Biochemist: Our target is a phosphoesterase from Planctomycetota, and the sequence may be only one domain of it. Phosphoesterases cleave phosphate ester bonds. The binder is a minibinder of 83 residues.
Target sequence: MRIGIFADTHDHLDNLRLAVERFNREQVELVLFAGDLVSTFAVPPLRKLQMPIIACFGDNEGNKVGLLAGFGLLKGKLAEAPVFWTTDDGTRFVITHMKRQLRGLTEEYDVAIFGHTHKPRIERDEAGRLLINPGETSGWTFGRPTIVLFDTTTRHAEVVDLLVPTATQPAP
Starting binder sequence: QDSSSSSIRDAAQDFMQMFRAYYKDNPVDEEDFQFYKKIFKEWIKNTFNSSGSSFGSDASSAAEEAYRMFEEALQELKRLRQQ

Structure prediction before any mutation:
């Protein structure tokens, strides 16, 4: 399965729209969001997603009840971290906002998704589980809005810079 | 008035404050606005269901009042942008 992963949109709605357009263009089958959507104003652009979204809250949401109402209309899933999800191919995900929220979990997972630091990072832990931070979709803190594209079959994860043109034109 | 009606009015006022602040500096997309109206309606329903309140005639009437307040705020924003 091809998975889209992003986090930390922080009400940068233009970059949120770029992420949605990219996930649609890449024909990902599921989108995972690791928190800090922030306001209900971020919900309408998500209606343009052509695939399901599963999200957790971060630490900066101002109206959680409003966000839950909006996700209900999207037919998306939004909950407090941790959020567990197993894809049809048996890949087990946990979605958190802070990496420390992985501590003490008894549920098994293959892939952990988190944000908070706004820095994209892909690594493996000592158990061989994949740890993915997609960075900040906002670009507010570091000027580099990113997402991650992940393939559950190959276990390959790619950090994608939203302000760089697609692969239809080779990079210099 | 009753506590349910007051709670809906307060929630509507807070939502409208955030809405005005956002659209002060951002254009209103009509499709986005129609979707916000749906979010607002669903938010009111969920707030009263979560508090253990039944969604009765009083809560429904207060929700319609809050919806009218939201519509008035939008019309004012559209009028100000036409100047």
């Amino acid at each position: 399965m091809r998975i889209g992963i992003f986090a930390d949109t922080h009400d940068h709605l233009d970059n949120l729209r770029l992420a949605v357009e990219r996930f649609n263009r890449e024909q990902v089958e599921l989108v995972l969001f690791a928190g800090d959507l922030v306001s209900t104003f971020a919900v309408p652009p998500l209606r343009k997603l052509q695939m399901p979204i599963i999200a957790c809250f971060g630490d900066n949401e101002g109206n959680k009840v409003g966000l839950l109402a909006g996700f209900g209309l999207l037919k998306g899933k939004l909950a407090e971290a941790p959020v567990f999800w197993t894809t049809d191919d048996g890949t087990r995900f946990v979605i958190t906002h802070m990496k420390r929220q992985l501590r003490g979990l008894t549920e098994e997972y293959d892939v952990a998704i988190f944000g908070h630091t706004h820095k994209p990072r892909i690594e493996r832990d000592e158990a061989g589980r994949l740890l993915i931070n997609p960075g900040e979709t906002s670009g507010w803190t570091f000027g580099r809005p990113t997402i991650v594209l992940f393939d559950t079959t190959t276990r390959h994860a790619e950090v994608v810079d939203l302000l760089v043109p697609t692969a239809t034109q080779p990079a210099p | 008035q009753d506590s349910s009606s007051s709670s809906i009015r307060d929630a509507a006022q807070d939502f409208m404050q955030m809405f005005r602040a956002y659209y002060k500096d951002n254009p209103v997309d009509e499709e986005d606005f129609q979707f916000y109206k749906k979010i607002f309606k669903e938010w009111i329903k969920n707030t009263f269901n979560s508090s253990g309140s039944s969604f009765g005639s009083d809560a429904s009437s207060a929700a319609e009042e809050a919806y009218r307040m939201f519509e008035e705020a939008l019309q004012e924003l559209k009028r100000l942008r036409q100047q």
Where on the target does the binder sit?

Structural biologist: On a largely greasy surface built from helices and nearby loops. The target's Phe41, Val43, Pro44, Leu68, Ala69, Leu73 and Leu74 supply much of the nonpolar area. Asp11 and Asp14 add negative charge at one side, and Arg17 and Arg47 add positive charge. The binder faces this with two helices, here called helix 1 and helix 2. For the starting design, though, the model doesn't settle on a dependable arrangement, so its contacts can't be listed. All of this is calculated, the structures and the effects on binding alike; nothing has been measured, and whether any of these designs truly binds is unknown.

Biochemist: The first step is Y36W, in helix 2 of the binder. What does swapping one large aromatic for another do?

Structural biologist: It is predicted to diminish binding, so Tyr36 stays. Trp is bulkier than Tyr and lacks its hydroxyl, but the model is unsure of the pose both before and after the edit. No contact can therefore be blamed, and the cause stays open.

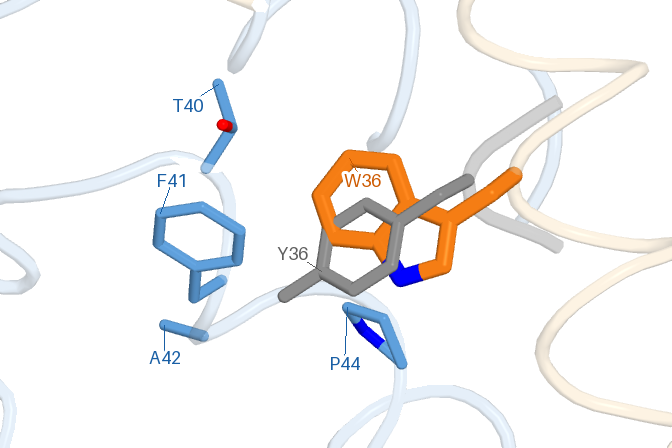
Close-up of Y36W, with the old side chain in gray, the new one in orange and the target's Thr40, Phe41, Ala42 and Pro44 in blue. Throughout, dashed lines are the polar contacts of just the one model drawn; only those that persist from model to model count as bonds in the text.

Biochemist: Next comes I39M, one helical turn further along helix 2. Both side chains are nonpolar, but Met is longer and more flexible. Does that matter?

Structural biologist: Binding is predicted to stay about the same, and the best design so far keeps Ile39. With Met39 the model does commit to a pose, placing the side chain against the target's Thr40, Val43, Pro44, Gly70 and Leu73. Met and Ile are both hydrophobic, which may be why the exchange costs little. The old contacts are unknown, so that is only a suggestion.

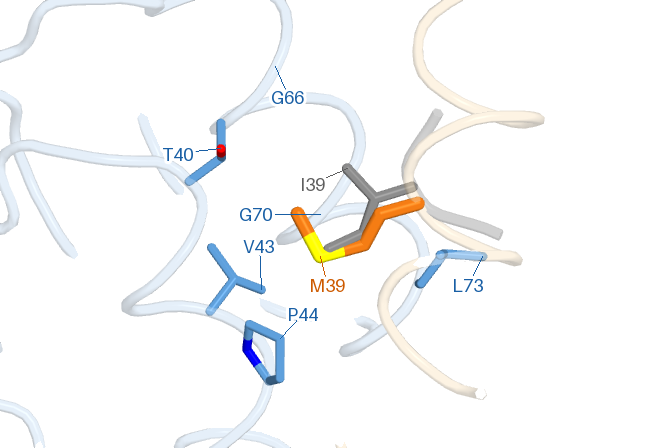
Close-up of I39M, with the target's Thr40, Val43, Pro44, Gly66, Gly70 and Leu73.

Biochemist: The third step joins two edits, Y22V in helix 1 and D32L in helix 2. One trims an aromatic ring to a small aliphatic group; the other replaces an acid with a greasy side chain. How does the pair fare?

Structural biologist: Together they are predicted to diminish binding, and neither is kept. The pose is uncertain on both sides of the comparison, so the contacts don't explain the drop. The pair also can't tell us whether the lost ring, the lost charge or both are responsible.

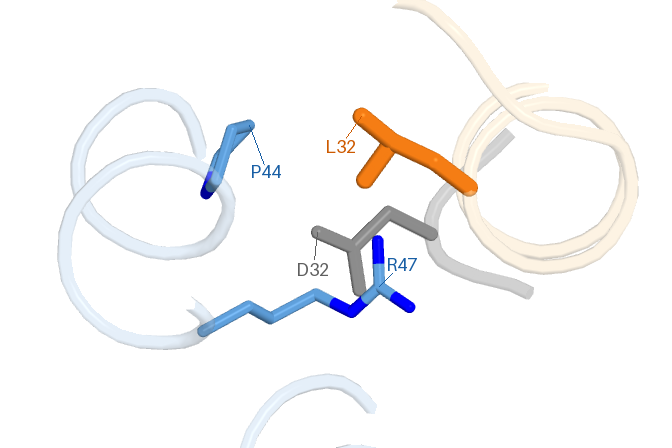
Close-up of D32L, with the old binder laid onto the new pose and the target's Pro44 and Arg47 drawn.

Biochemist: Now a single edit, E31Y, also in helix 2. It removes a negative charge and adds an aromatic ring. Is that a good trade?

Structural biologist: No, it is predicted to diminish binding, and Glu31 remains. Once again there is no reliable pose for either version. Losing the acid is a plausible cause, since the target has basic residues nearby, but no modelled contact confirms it here.

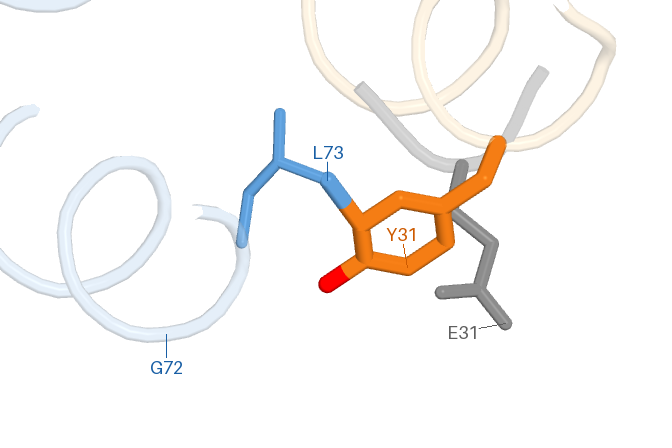
Close-up of E31Y, with the old binder laid onto the new pose and the target's Gly72 and Leu73 drawn.

Biochemist: The next step pairs N26H, in the loop between the binder's helices, with W43F in helix 2. What happens?

Structural biologist: The pair is predicted to boost binding, and both edits are carried forward. The model now gives a pose it can stand behind. His26 makes only slight contact with the target's Asp14, while Phe43 rests against Asn63, Val65 and Gly66. Phe is smaller than Trp and still aromatic, which may suit this patch of the target. The earlier contacts are unknown, however, and the two edits were not separated.

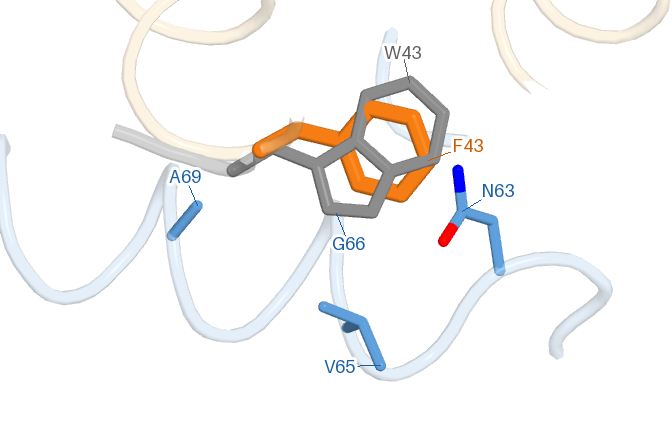
Close-up of W43F, with the target's Asn63, Val65, Gly66 and Ala69.

Biochemist: So the best design so far has His26 and Phe43. On it we try M18E, in helix 1, putting a charged side chain where a greasy one was. Does the surface accept it?

Structural biologist: It does: M18E is predicted to boost binding, and Glu18 is carried forward. Met18 lay against the target's Ser39 and Phe41. Glu18 keeps both contacts and adds a hydrogen bond to Thr40, although the binder's Phe19 loses its contact with Phe41. The likely gain is polar: a carboxylate can hydrogen-bond where a Met side chain is a poor partner.

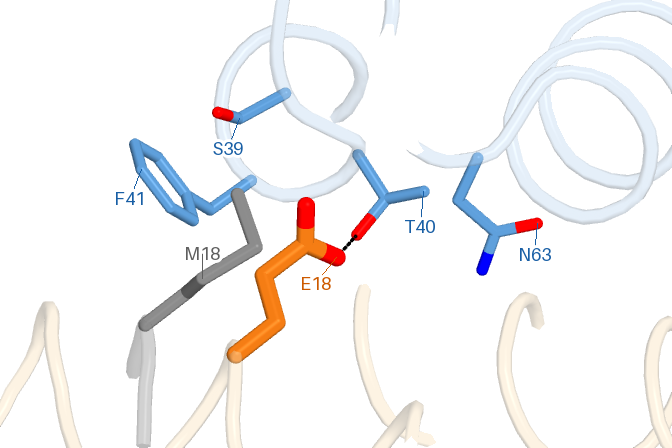
Close-up of M18E, with the target's Ser39, Thr40, Phe41 and Asn63.

Biochemist: Then E18D and F43L together. The first keeps the charge on a shorter side chain; the second keeps the greasiness but drops the ring. Can the design absorb both?

Structural biologist: Not well; the pair is predicted to diminish binding, so Glu18 and Phe43 stay. Asp18 still touches the target's Phe41 but loses Ser39 and the hydrogen bond to Thr40, perhaps because it is one carbon shorter. Leu43 keeps the same neighbors as Phe43, Val65 and Gly66. The visible losses are at position 18, yet the loss of the ring at 43 may also count.

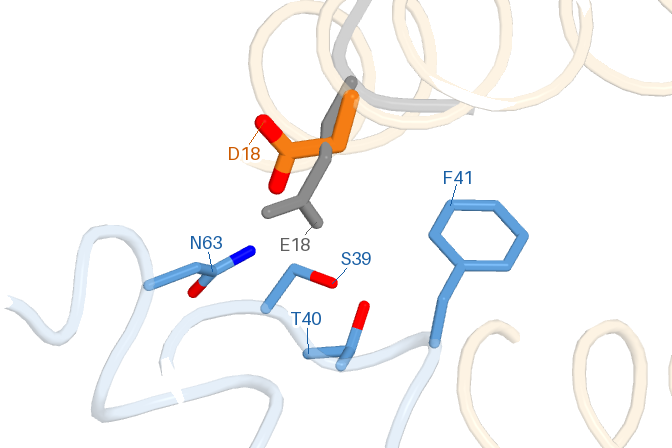
Close-up of E18D, with the target's Ser39, Thr40, Phe41 and Asn63.

Biochemist: Next is E42L in helix 2, alone. With so much nonpolar surface around, should a Leu help there?

Structural biologist: It is predicted to diminish binding, and Glu42 is retained. Glu42 lies against the target's Ala69; Leu42 keeps that and also reaches Leu73. Elsewhere, the binder's Phe15 loses its contact with Thr40. Those changes don't clearly account for the result. The useful point is that an extra greasy contact isn't automatically a gain.

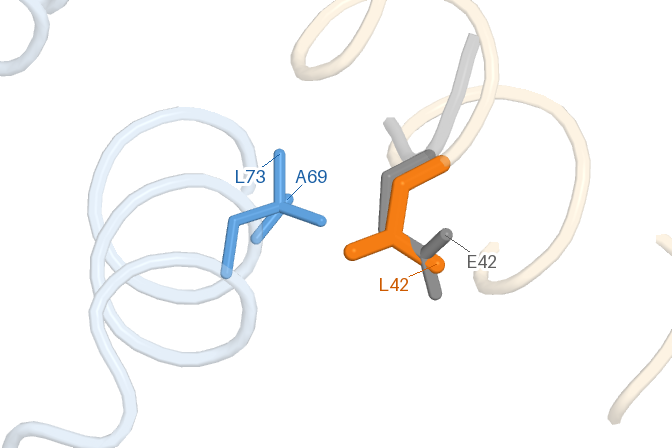
Close-up of E42L, with the target's Ala69 and Leu73.

Biochemist: Now Y36F with I39L, both in helix 2. These look mild: one hydroxyl removed, and one aliphatic side chain reshaped.

Structural biologist: Mild or not, they are predicted to diminish binding, and neither is adopted. Tyr36 has a hydrogen bond to the target's Thr40 and packs against Thr40, Phe41 and Pro44; Phe36 keeps only Phe41 and Pro44. Ile39 touches Val43, Pro44, Gly70 and Leu73, whereas Leu39 touches Thr40, Ala69 and Leu73. Around them, Phe19 and Phe35 gain contacts, but Glu18 loses its hydrogen bond to Thr40 and Asp32 its salt bridge with Arg17. Phe has no hydroxyl to replace Tyr36's hydrogen bond, which may be part of the cost. The share due to each edit is unknown.

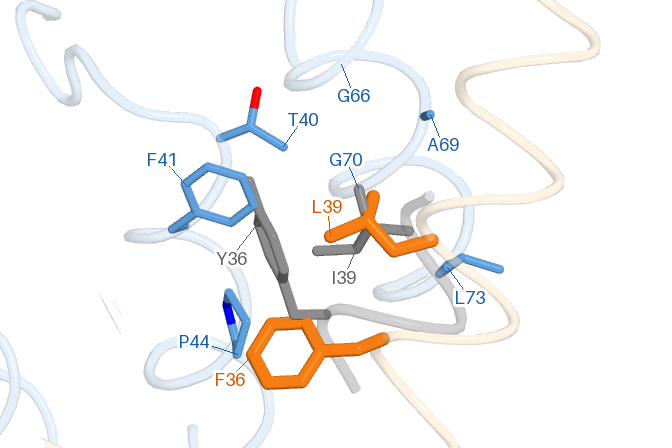
Close-up of I39L and Y36F, with the target's Thr40, Phe41, Pro44, Gly66, Ala69, Gly70 and Leu73.

Biochemist: The following step combines F15Y in helix 1 with E31V in helix 2: a hydroxyl added at one site, a charge removed at the other. What is the forecast?

Structural biologist: The pair is predicted to diminish binding strongly, and both original residues stay. In the best design so far, Phe15 packs against the target's Thr40, and Glu31 forms salt bridges with Arg47 and Lys48. With the edits, the model loses its grip on the pose. Val can't form a salt bridge, so the missing charge may contribute, but the effect of Tyr15 isn't isolated.

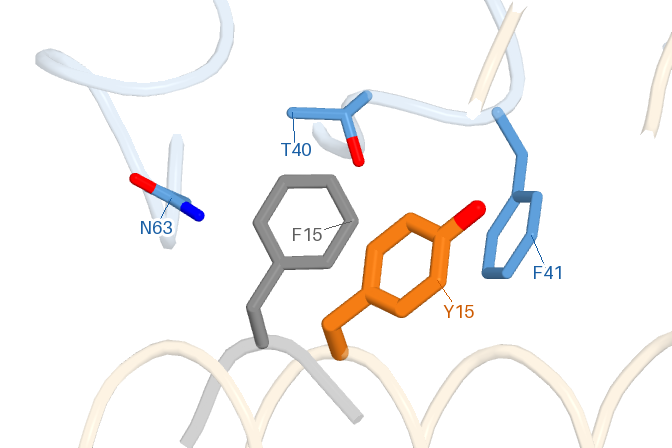
Close-up of F15Y, with the target's Thr40, Phe41 and Asn63.

Biochemist: Position 31 returns in the next step, as E31Y together with F43N, which puts a polar amide in place of the ring at 43. Any better?

Structural biologist: Binding is again predicted to diminish by a wide margin, so the best design so far is unchanged. Glu31's salt bridges with the target's Arg47 and Lys48 and Phe43's packing on Val65 and Gly66 are the contacts at stake, and the edited design has no trustworthy pose to replace them. Asn is small and polar, probably a poor substitute for Phe beside Val65. The two losses can't be weighed separately.

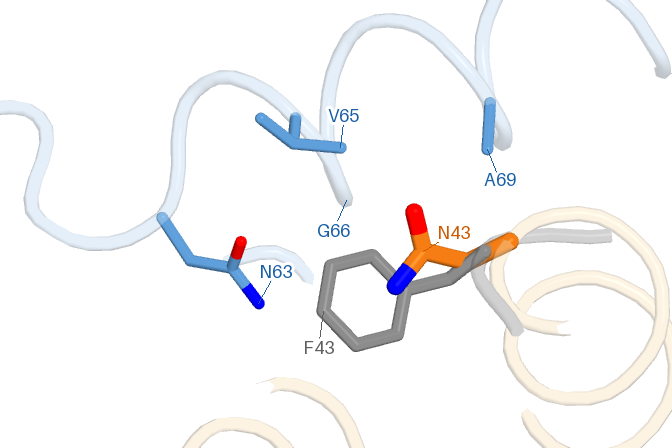
Close-up of F43N, with the target's Asn63, Val65, Gly66 and Ala69.

Biochemist: Then F35R and I39F, both in helix 2. One brings in a positive charge, the other a bulky ring.

Structural biologist: This pair is also predicted to diminish binding greatly, and it is set aside. Phe35 packs against the target's Pro44, Arg47, Leu73 and Leu74, while Ile39 covers Val43, Pro44, Gly70 and Leu73. After the edits, the pose is no longer dependable. An Arg at 35 would bring positive charge toward Arg47, a likely source of repulsion, but Phe39 could be at fault as well.

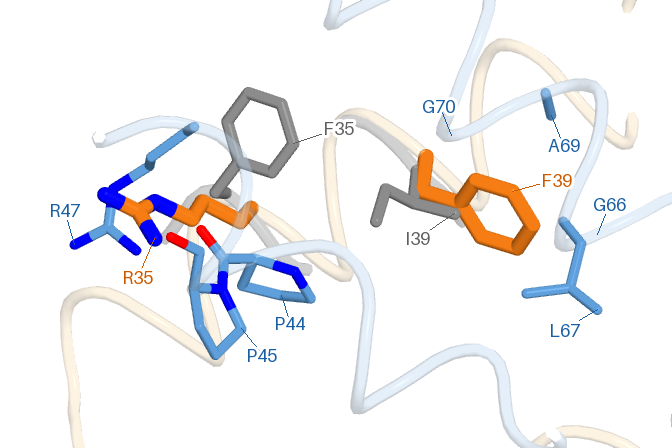
Close-up of I39F and F35R, with the variant laid onto the earlier design's pose and the target's Pro44, Pro45, Arg47, Gly66, Leu67, Ala69 and Gly70 drawn.

Biochemist: Position 39 is then tested alone with I39T. Thr is branched like Ile, but smaller and more polar. Is the shape enough?

Structural biologist: Apparently not: I39T is predicted to diminish binding sharply, and Ile39 stays. Of Ile39's four neighbors, Val43, Pro44, Gly70 and Leu73, Thr39 keeps only Gly70. The binder's Phe19 picks up Phe41 and its Phe35 picks up Val43, without making up the difference. Because this is a single edit, the loss belongs to position 39, and the likely reason is reduced nonpolar contact.

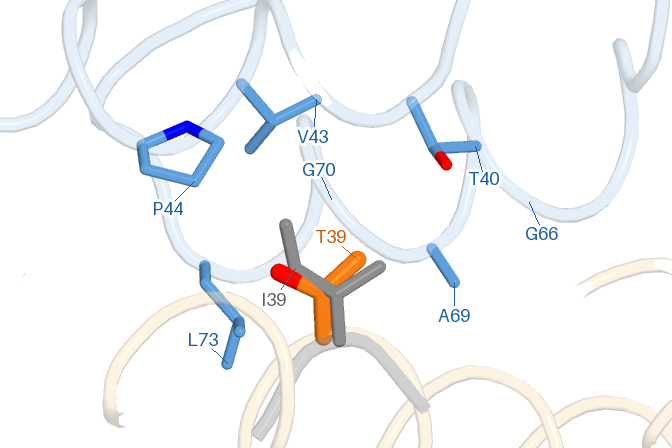
Close-up of I39T, with the target's Thr40, Val43, Pro44, Gly66, Ala69, Gly70 and Leu73.

Biochemist: Next, E18T in helix 1 goes with E31D in helix 2. One acid is removed and the other shortened.

Structural biologist: Together they are predicted to diminish binding, and both Glu residues remain. Thr18 keeps the target's Phe41 but loses Ser39 and the hydrogen bond to Thr40. At 31, the salt bridges with Arg47 and Lys48 disappear; what remains is a hydrogen bond from Asp31's backbone to Arg47. Asp's side chain may simply be too short there, though the two edits share the result.

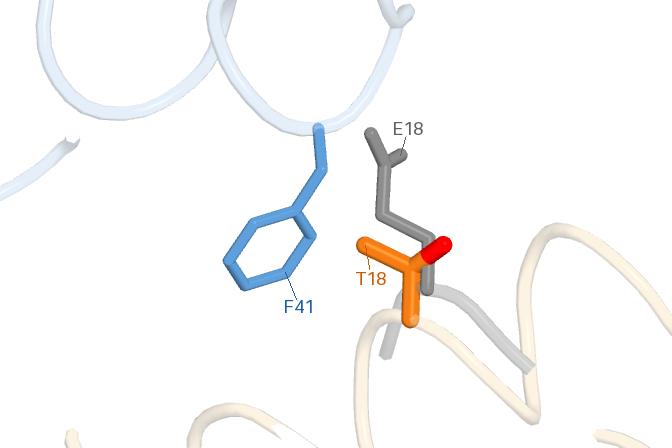
Close-up of E18T, with the old binder laid onto the new pose and the target's Phe41 drawn.

Biochemist: F15Q and E31I come next, a polar side chain in helix 1 and a greasy one in helix 2. Does reversing the character of both positions work?

Structural biologist: No. The pair is predicted to diminish binding severely, and neither edit is taken up. Phe15's contact with the target's Thr40 and Glu31's salt bridges with Arg47 and Lys48 have no dependable counterparts in the new model. Ile carries no charge to pair with those basic residues, which may explain some of the fall. How much comes from Gln15 is unclear.

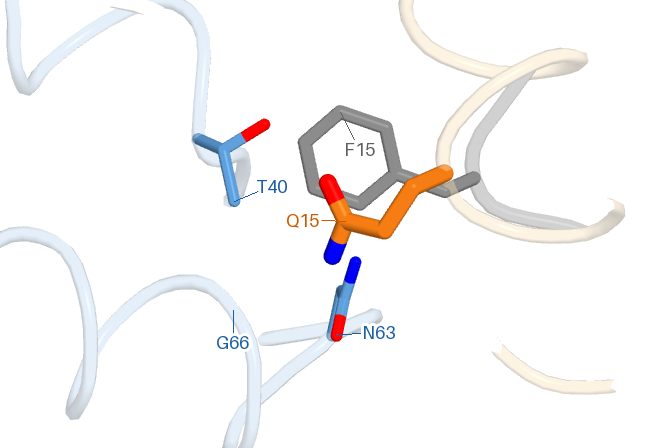
Close-up of F15Q, with the target's Thr40, Asn63 and Gly66.

Biochemist: Now Y22F in helix 1 with N46L near the end of helix 2. Both edits make the binder less polar. How does the target respond?

Structural biologist: The pair is predicted to boost binding by a large margin, and both edits are carried forward. Tyr22 packs against the target's Leu13 and Phe41; Phe22 keeps those and adds Asp11 and Ser39. Asn46 only grazes Ala69, while Leu46 packs firmly there and on Leu68. Phe15 and Phe19 also gain Phe41, and His26 gains Asp11. There are losses too: Glu18's hydrogen bond to Thr40, Glu31's salt bridge with Arg47 and Asp32's with Arg17. Wider nonpolar contact probably outweighs them, but the credit can't be divided between the two edits.

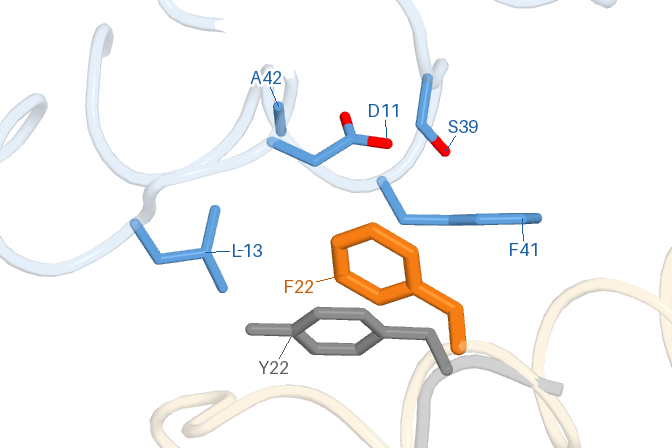
Close-up of Y22F, with the target's Asp11, Leu13, Ser39, Phe41 and Ala42.

Biochemist: What is the overall best design, then?

Structural biologist: This last one, carrying N26H, W43F, M18E, Y22F and N46L. It is predicted to bind far better than the start, and the model is now confident of its interface.
Final binder sequence: QDSSSSSIRDAAQDFMQEFRAFYKDHPVDEEDFQFYKKIFKEFIKLTFNSSGSSFGSDASSAAEEAYRMFEEALQELKRLRQQ

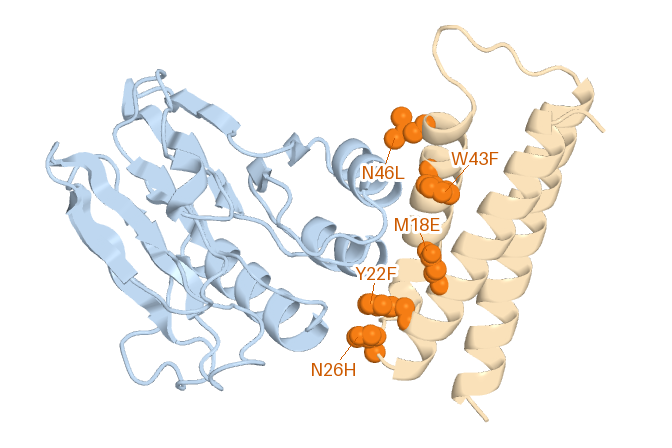
The whole final complex, with the target in pale blue, the binder in pale orange and the side chains that differ from the start shown as orange spheres.

Biochemist: So what does this target want from a binder?

Structural biologist: The predictions favor a nonpolar core with selected polar contacts around it. Ile39 is the clearest anchor, against the target's Val43, Pro44, Gly70 and Leu73. Thr fails there on its own, Met looked neutral in the starting design, and Leu and Phe appeared only in losing pairs. Phe35 extends that core over Pro44, Leu73 and Leu74, and Arg there is best avoided, though it was tested only alongside I39F.

Aromatics also seem to suit positions 15, 22 and 43. Phe15 and Phe22 meet the target's Phe41, and Phe43 meets Val65. Leu46 covers Leu68 and Ala69. The evidence for these four comes from paired edits, so it is suggestive only. Tyr36 is worth keeping: Trp did worse alone, and in the final model its side chain hydrogen-bonds to the backbone of Phe41.

Biochemist: And the charged positions?

Structural biologist: Keep acids on the side facing Arg47. Replacing Glu31 was unfavorable every time, including alone in the starting design, yet in the final model it is Asp32 that forms the salt bridge with Arg47. The exact pairing can evidently shift. Glu18 is favored over Met, and its replacements by Asp and Thr lost in pairs, even though its hydrogen bond to Thr40 is absent at the end. Glu42 is better left alone than turned into Leu. In short, the predictions favor filling the greasy center well, holding the acids near the basic residues, and not assuming that every added nonpolar side chain helps.